Substitutions in a nanobody directed at an immunity protein 63 domain

The target was an immunity protein 63 domain-containing protein from Eubacteriales. Its site consisted mainly of helices and loops, with an aromatic patch bordered by polar and acidic residues.

Target sequence: MLDTRYYEGYEGEGEVKVWSEENGNEDGIVIWIGFFNTILEGCFSSEFQKNGIIECYFNQDGFYDEKWEMKYPHIVLEELKRFNEKLLDTRNEEIIKKSKEVVEQLVSFINMAVRNEKNIYVEYD

Starting nanobody: QVQLVETGGGLVQPGGSLRLSCAASGFDFSKSVMGWARQVPGKGLEWVSYIYKETITAYQDSVKGRFTISRDNAKSTVYLQMNSLKPEDTAVYYCATVGGFSTGERPIRSWGQGTQVTVSS

Numbering is sequential along each chain, not by an antibody scheme. All structures and outcomes came from computation, not from assays. Each variant was made from the best design so far, termed the parent, and all substitutions were in the binder.

1. The Lys31His/Phe101Gln mutant was predicted to bind about as well as the parent, which was retained. In CDR1, His31 preserved the contact with target Asp89. In CDR3, Gln101 gave up the phenylalanine's packing against target Asn37, Glu41, Phe44 and Tyr57, suggesting that this ring was dispensable.

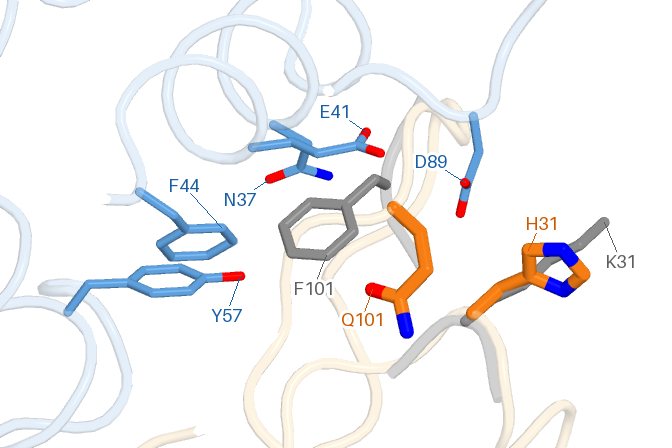
Phe101Gln and Lys31His (old side chains gray, new orange) with target Glu41, Phe44, Tyr57 and Asp89 (blue). These views use one predicted model apiece and draw its polar contacts as dashes; a bond that most other predictions lack is treated as absent in the text.

2. With Tyr52Arg/Arg106Trp introduced, binding was predicted to weaken. In CDR2, Arg52 replaced a hydrogen bond to target Glu41 with salt bridges to target Glu41 and Asp89. In CDR3, Trp106 traded a salt bridge to target Asp65 for broader hydrophobic contact. Loss of CDR2 hydrogen bonds to target Ser45 and Ser46 may have outweighed these gains.

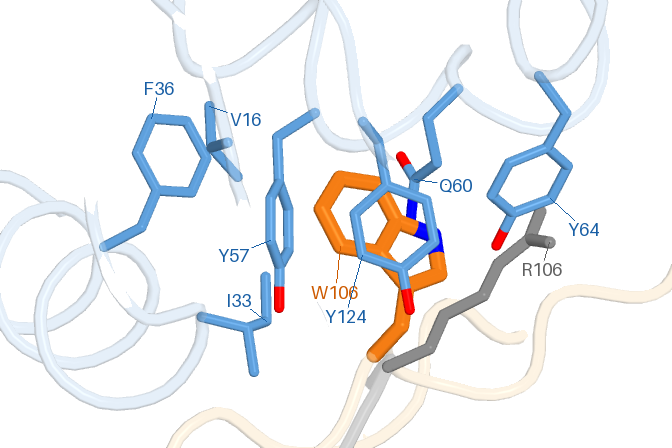
Arg106Trp with target Ile33, Phe36, Tyr57, Tyr64 and Tyr124.

3. Benchmarked against the parent, Lys53Asn/Ile56Thr/Ala58Thr ranked far lower for predicted binding. The variant could not be placed reliably. These CDR2 substitutions removed the charge paired with target Asp89 and made the residue lying against target Phe44 and Leu87 more polar; a larger residue 58 may also have crowded target Ser46.

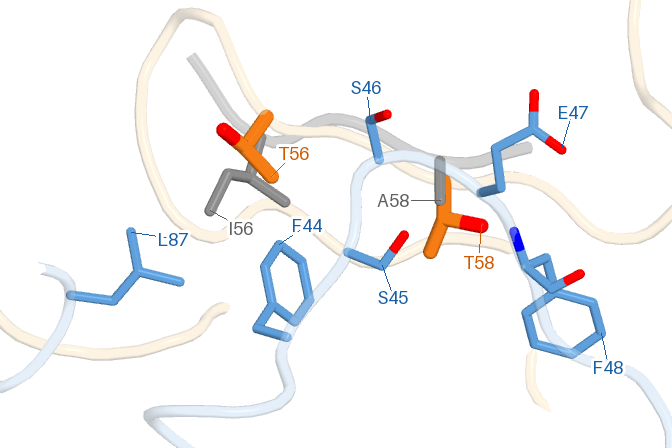
Ala58Thr and Ile56Thr with target Phe44, Ser46 and Leu87.

4. In the Tyr52Asp/Tyr59Ser variant, predicted recognition was far poorer than in the parent, and the binding geometry was uncertain. Binder Tyr59 had only grazed target Phe48, whereas binder Tyr52 had rested on target Glu41 and Phe44. Aspartate would plausibly lose that packing and repel the glutamate.

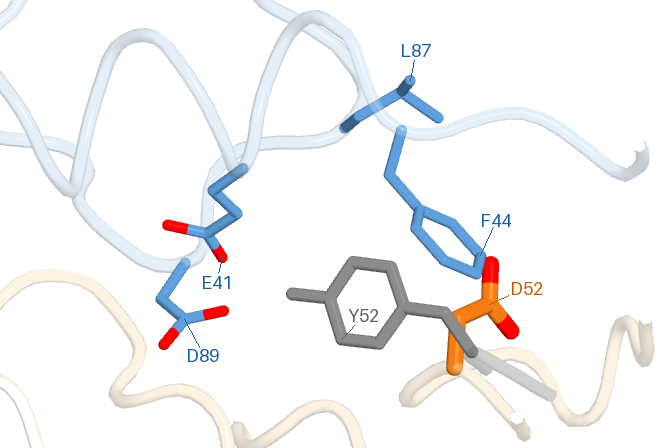
Tyr52Asp with target Glu41, Phe44, Leu87 and Asp89.

5. The Gly100Leu/Ser102Ala/Thr103Ile mutant was expected to bind much like the parent and was not kept. In CDR3, Leu100 reached target Glu41 and Tyr57, Ile103 settled around target Trp32, and Ala102 stayed peripheral. Binder Phe101 lost much of its packing, perhaps offsetting the additions.

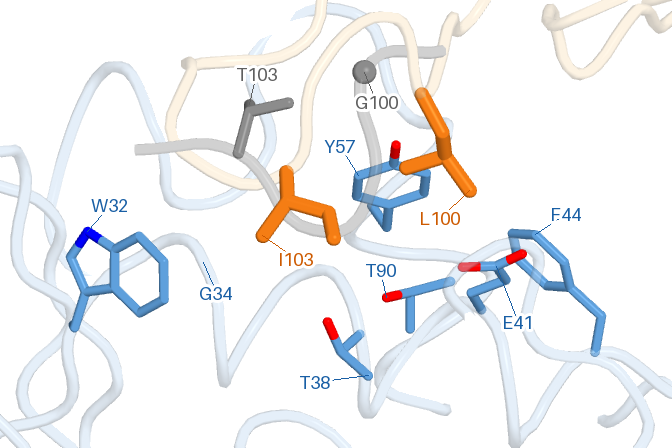
Thr103Ile and Gly100Leu with target Trp32, Gly34, Glu41 and Tyr57.

6. Introducing Thr57Ala/Arg109Thr was predicted to improve binding, and this variant became the parent. Binder Ala57 lost a backbone hydrogen bond to target Ser46. Binder Arg109 had bonded to the backbone of target Tyr57; the shorter threonine instead hydrogen-bonded to target Phe58 and Asp61. The nanobody shifted, possibly into a better fit, but neither substitution was tested alone.

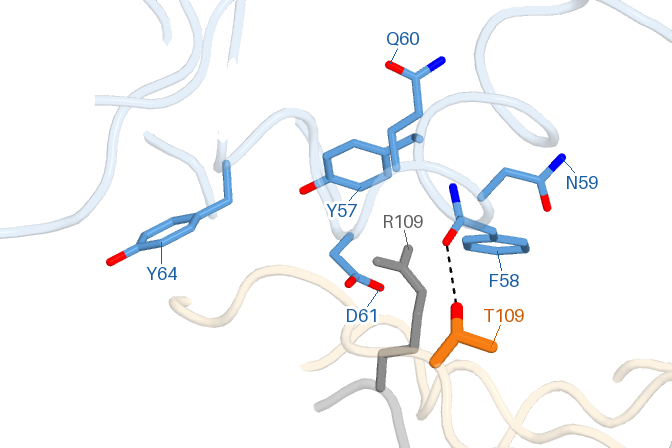
Arg109Thr with target Tyr57, Phe58 and Asp61.

7. Compared with the parent, Phe101Val/Thr103Ser/Gly104Ser ranked higher for predicted binding and was carried forward. In CDR3, Val101 retained contact only with target Phe44, Ser103 exchanged packing for a backbone hydrogen bond to target Asn37, and Ser104 took over contact with target Trp32. Binder Glu46, in the framework, gained a salt bridge to target Lys50. A less bulky loop may have seated the nanobody better.

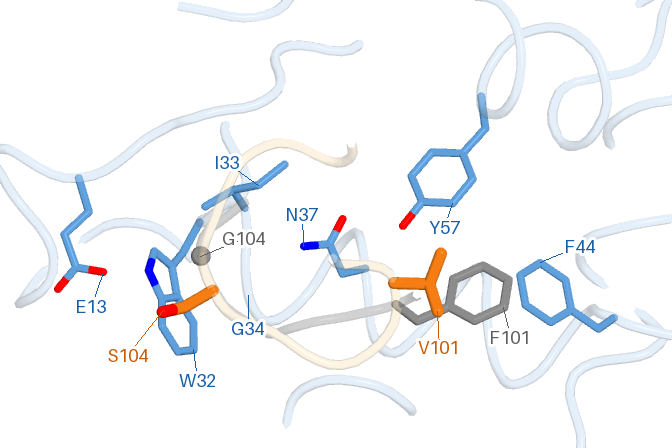
Phe101Val and Gly104Ser with target Trp32, Asn37 and Phe44.

8. In the Ile108Thr variant, modelled recognition improved, making it the new parent. The CDR3 isoleucine had only brushed target Gln60, and threonine made no persistent contact. Binder Arg106 also lost its salt bridge to target Asp65, so the contacts did not explain the gain.

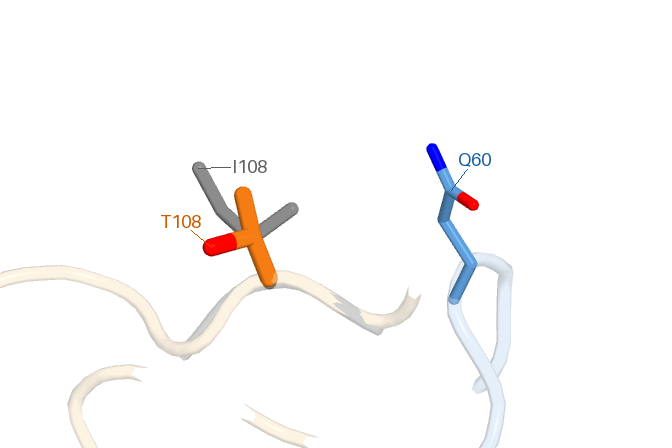
Ile108Thr with target Gln60.

9. The Tyr50Val/Val101Ile mutant was predicted to bind far less avidly than the parent. In CDR2, Tyr50 had spanned target Phe44, Phe48 and Phe58 and hydrogen-bonded to the target's Ser45 backbone; valine reached only Phe58. Framework contacts with target Lys50 and Glu55 also disappeared. Binder Ile101 added contact with target Tyr57, apparently too little to compensate.

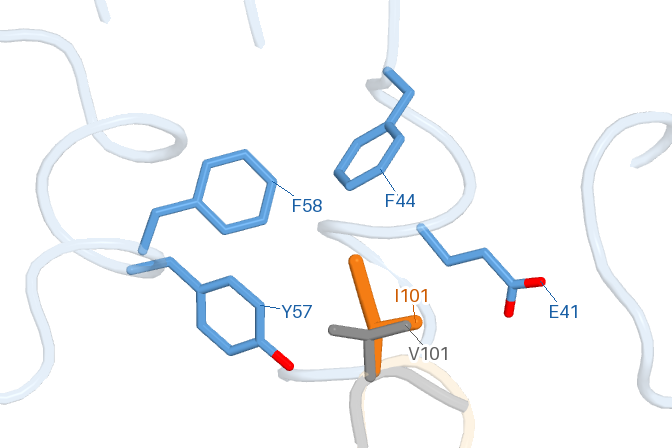
Val101Ile with target Phe44, Tyr57 and Phe58.

10. With Ala57Tyr/Thr109Arg introduced, binding was expected to weaken greatly. Binder residue 57 remained marginal, while the restored arginine formed a salt bridge with target Asp61. Framework contacts with target Lys50 and Glu55 were lost, suggesting that the longer side chain may have disturbed the overall fit.

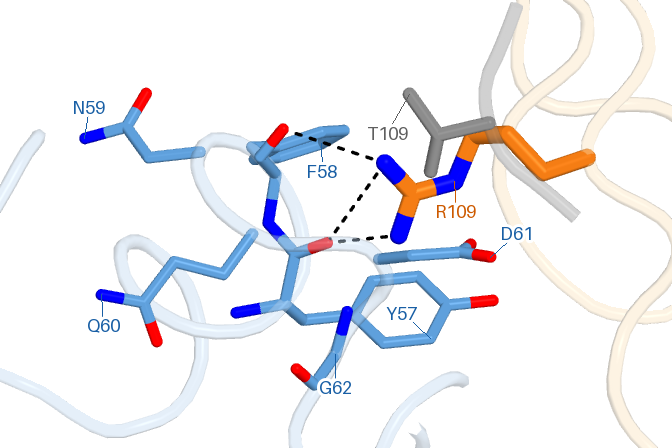
Thr109Arg with target Tyr57, Phe58 and Asp61.

11. Against the parent, Tyr50Asp/Ser103Glu ranked far lower for computed binding. No dependable arrangement emerged. Aspartate probably suited the target's phenylalanine cluster poorly, since burying a charge is costly, although glutamate at the position bonded to target Asn37 could also have contributed.

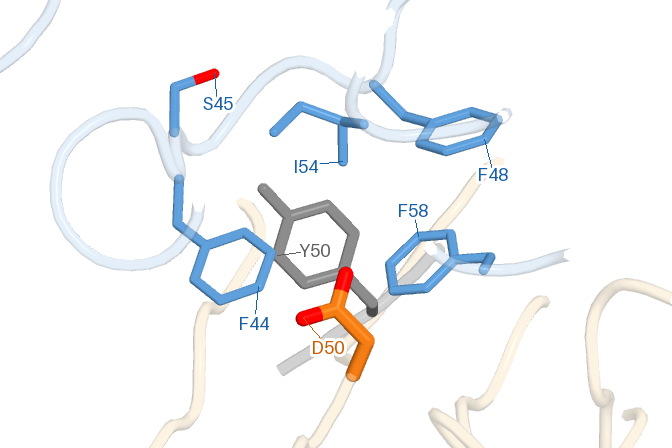
Tyr50Asp with target Phe44, Phe48 and Phe58.

12. In the Tyr50Glu/Ala57Ser/Ser104Lys variant, predicted recognition was far poorer, and contacts could not be assigned. A carboxylate again replaced the ring facing the target's phenylalanines, a likely penalty. Its effect was inseparable from those of lysine beside target Trp32 and serine near target Ser46.

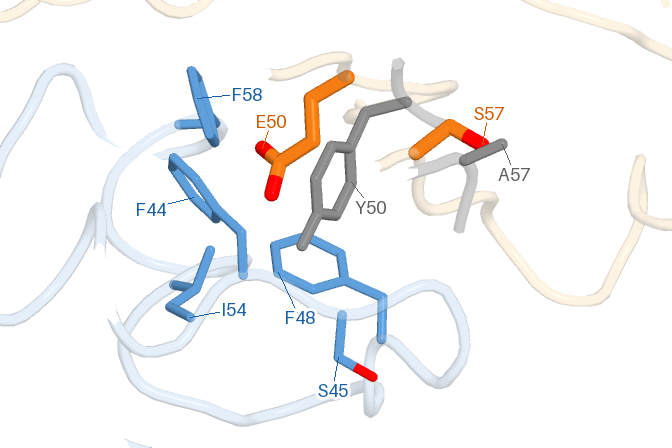
Tyr50Glu and Ala57Ser with target Phe44, Ser45, Phe48 and Phe58.

13. The Tyr52Phe/Tyr59Ile/Ser104Gly mutant was expected to bind much less avidly than the parent. Binder Phe52 kept its packing but lacked the hydroxyl bonded to target Glu41, which also lost its salt bridge with binder Lys53. Glycine loosened contact with target Trp32, and binder Ile59 stayed peripheral. The polar contacts with the glutamate may therefore have mattered.

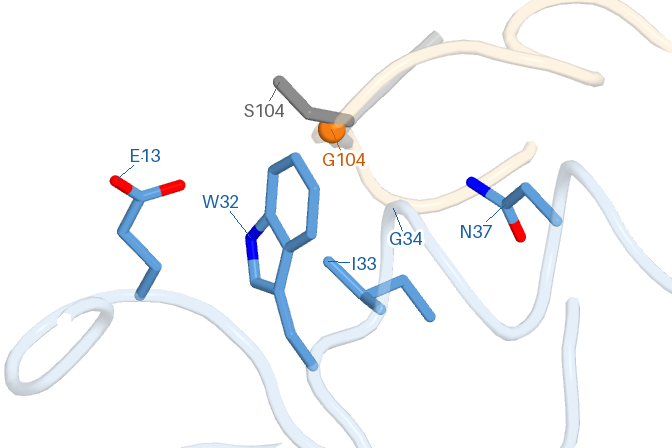
Ser104Gly with target Glu13, Trp32, Ile33 and Gly34.

14. Introducing Tyr50Thr/Ile56Leu/Pro107Asp was predicted to weaken binding sharply, and left the complex poorly defined. Threonine was probably too short to cover the target's phenylalanines. In CDR3, Pro107 had nestled against target Asn37, Tyr57 and Tyr64, an unpromising setting for a charge. The leucine substitution was more conservative.

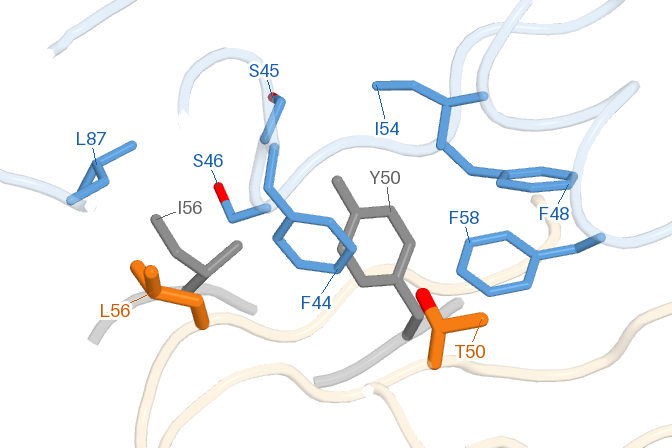
Tyr50Thr and Ile56Leu with target Phe44, Phe48, Phe58 and Leu87.

15. Benchmarked against the parent, Val33Ile/Tyr50Ile/Pro107Gln ranked far lower for predicted binding, without a trustworthy model of the interface. Binder Val33 and Tyr50 had both contacted target Phe44 and Phe58. Hydrophobicity alone may not have sufficed at position 50, though added bulk at 33 or loss of the proline could also have been responsible.

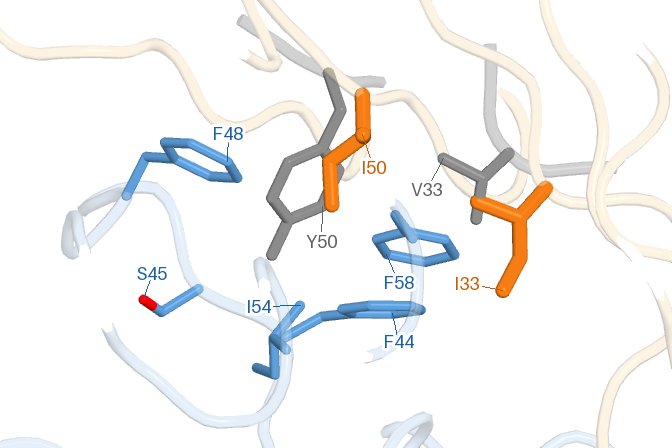
Tyr50Ile and Val33Ile with target Phe44, Phe48 and Phe58.

16. In the Val33Ala/Ala58Ser/Pro107Ser variant, modelled recognition was far poorer than in the parent. Binder Ala33 no longer reached target Phe58, binder Ser107 lost target Asn37, and framework bonds to target Lys50, Glu55 and Asn59 disappeared. New hydrogen bonds, including one from binder Ser58 to the backbone of target Phe48, apparently did not compensate.

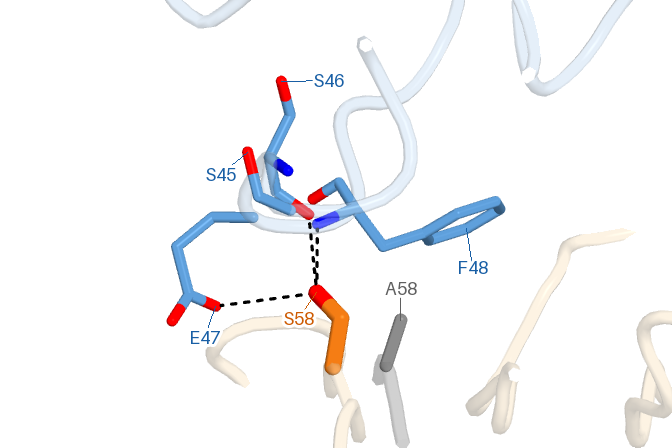
Ala58Ser with target Ser45, Ser46, Glu47 and Phe48.

The best design overall was variant 8, carrying Thr57Ala/Phe101Val/Thr103Ser/Gly104Ser/Ile108Thr/Arg109Thr. It ranked far above the starting nanobody for predicted binding, and its interface was modelled with confidence.

Final sequence: QVQLVETGGGLVQPGGSLRLSCAASGFDFSKSVMGWARQVPGKGLEWVSYIYKETIAAYQDSVKGRFTISRDNAKSTVYLQMNSLKPEDTAVYYCATVGGVSSSERPTTSWGQGTQVTVSS

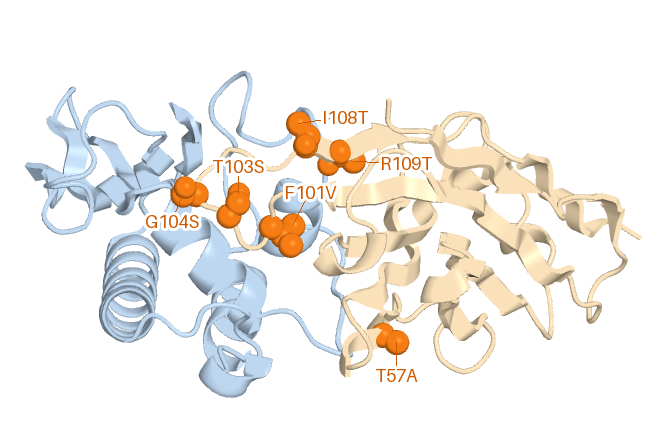
The final complex, with the target pale blue, the binder pale orange and side chains differing from the start as orange spheres.

The predictions favored a binder that covered target Phe44, Phe48 and Phe58 with aromatic Trp47 and Tyr50, flanked by nonpolar Val33, Ile56 and Ala58. At the rim, they favored the hydroxyl of binder Tyr52 and the positive charge of binder Lys53 near target Glu41, binder Glu46 opposite target Lys50, and binder Pro107 against target Tyr57 and Tyr64. Elsewhere, CDR3 fared best with compact residues (valine at 101, serine at 103 and 104, threonine at 108 and 109) and backbone hydrogen bonds to target Asn37.

Because only Ile108Thr was isolated, the other preferences remained inferences. On that basis, the predictions favored avoiding acidic or smaller residues at binder positions 50 and 52, polar replacements for Pro107, and large side chains that gained local contacts while established CDR2 or framework contacts were lost.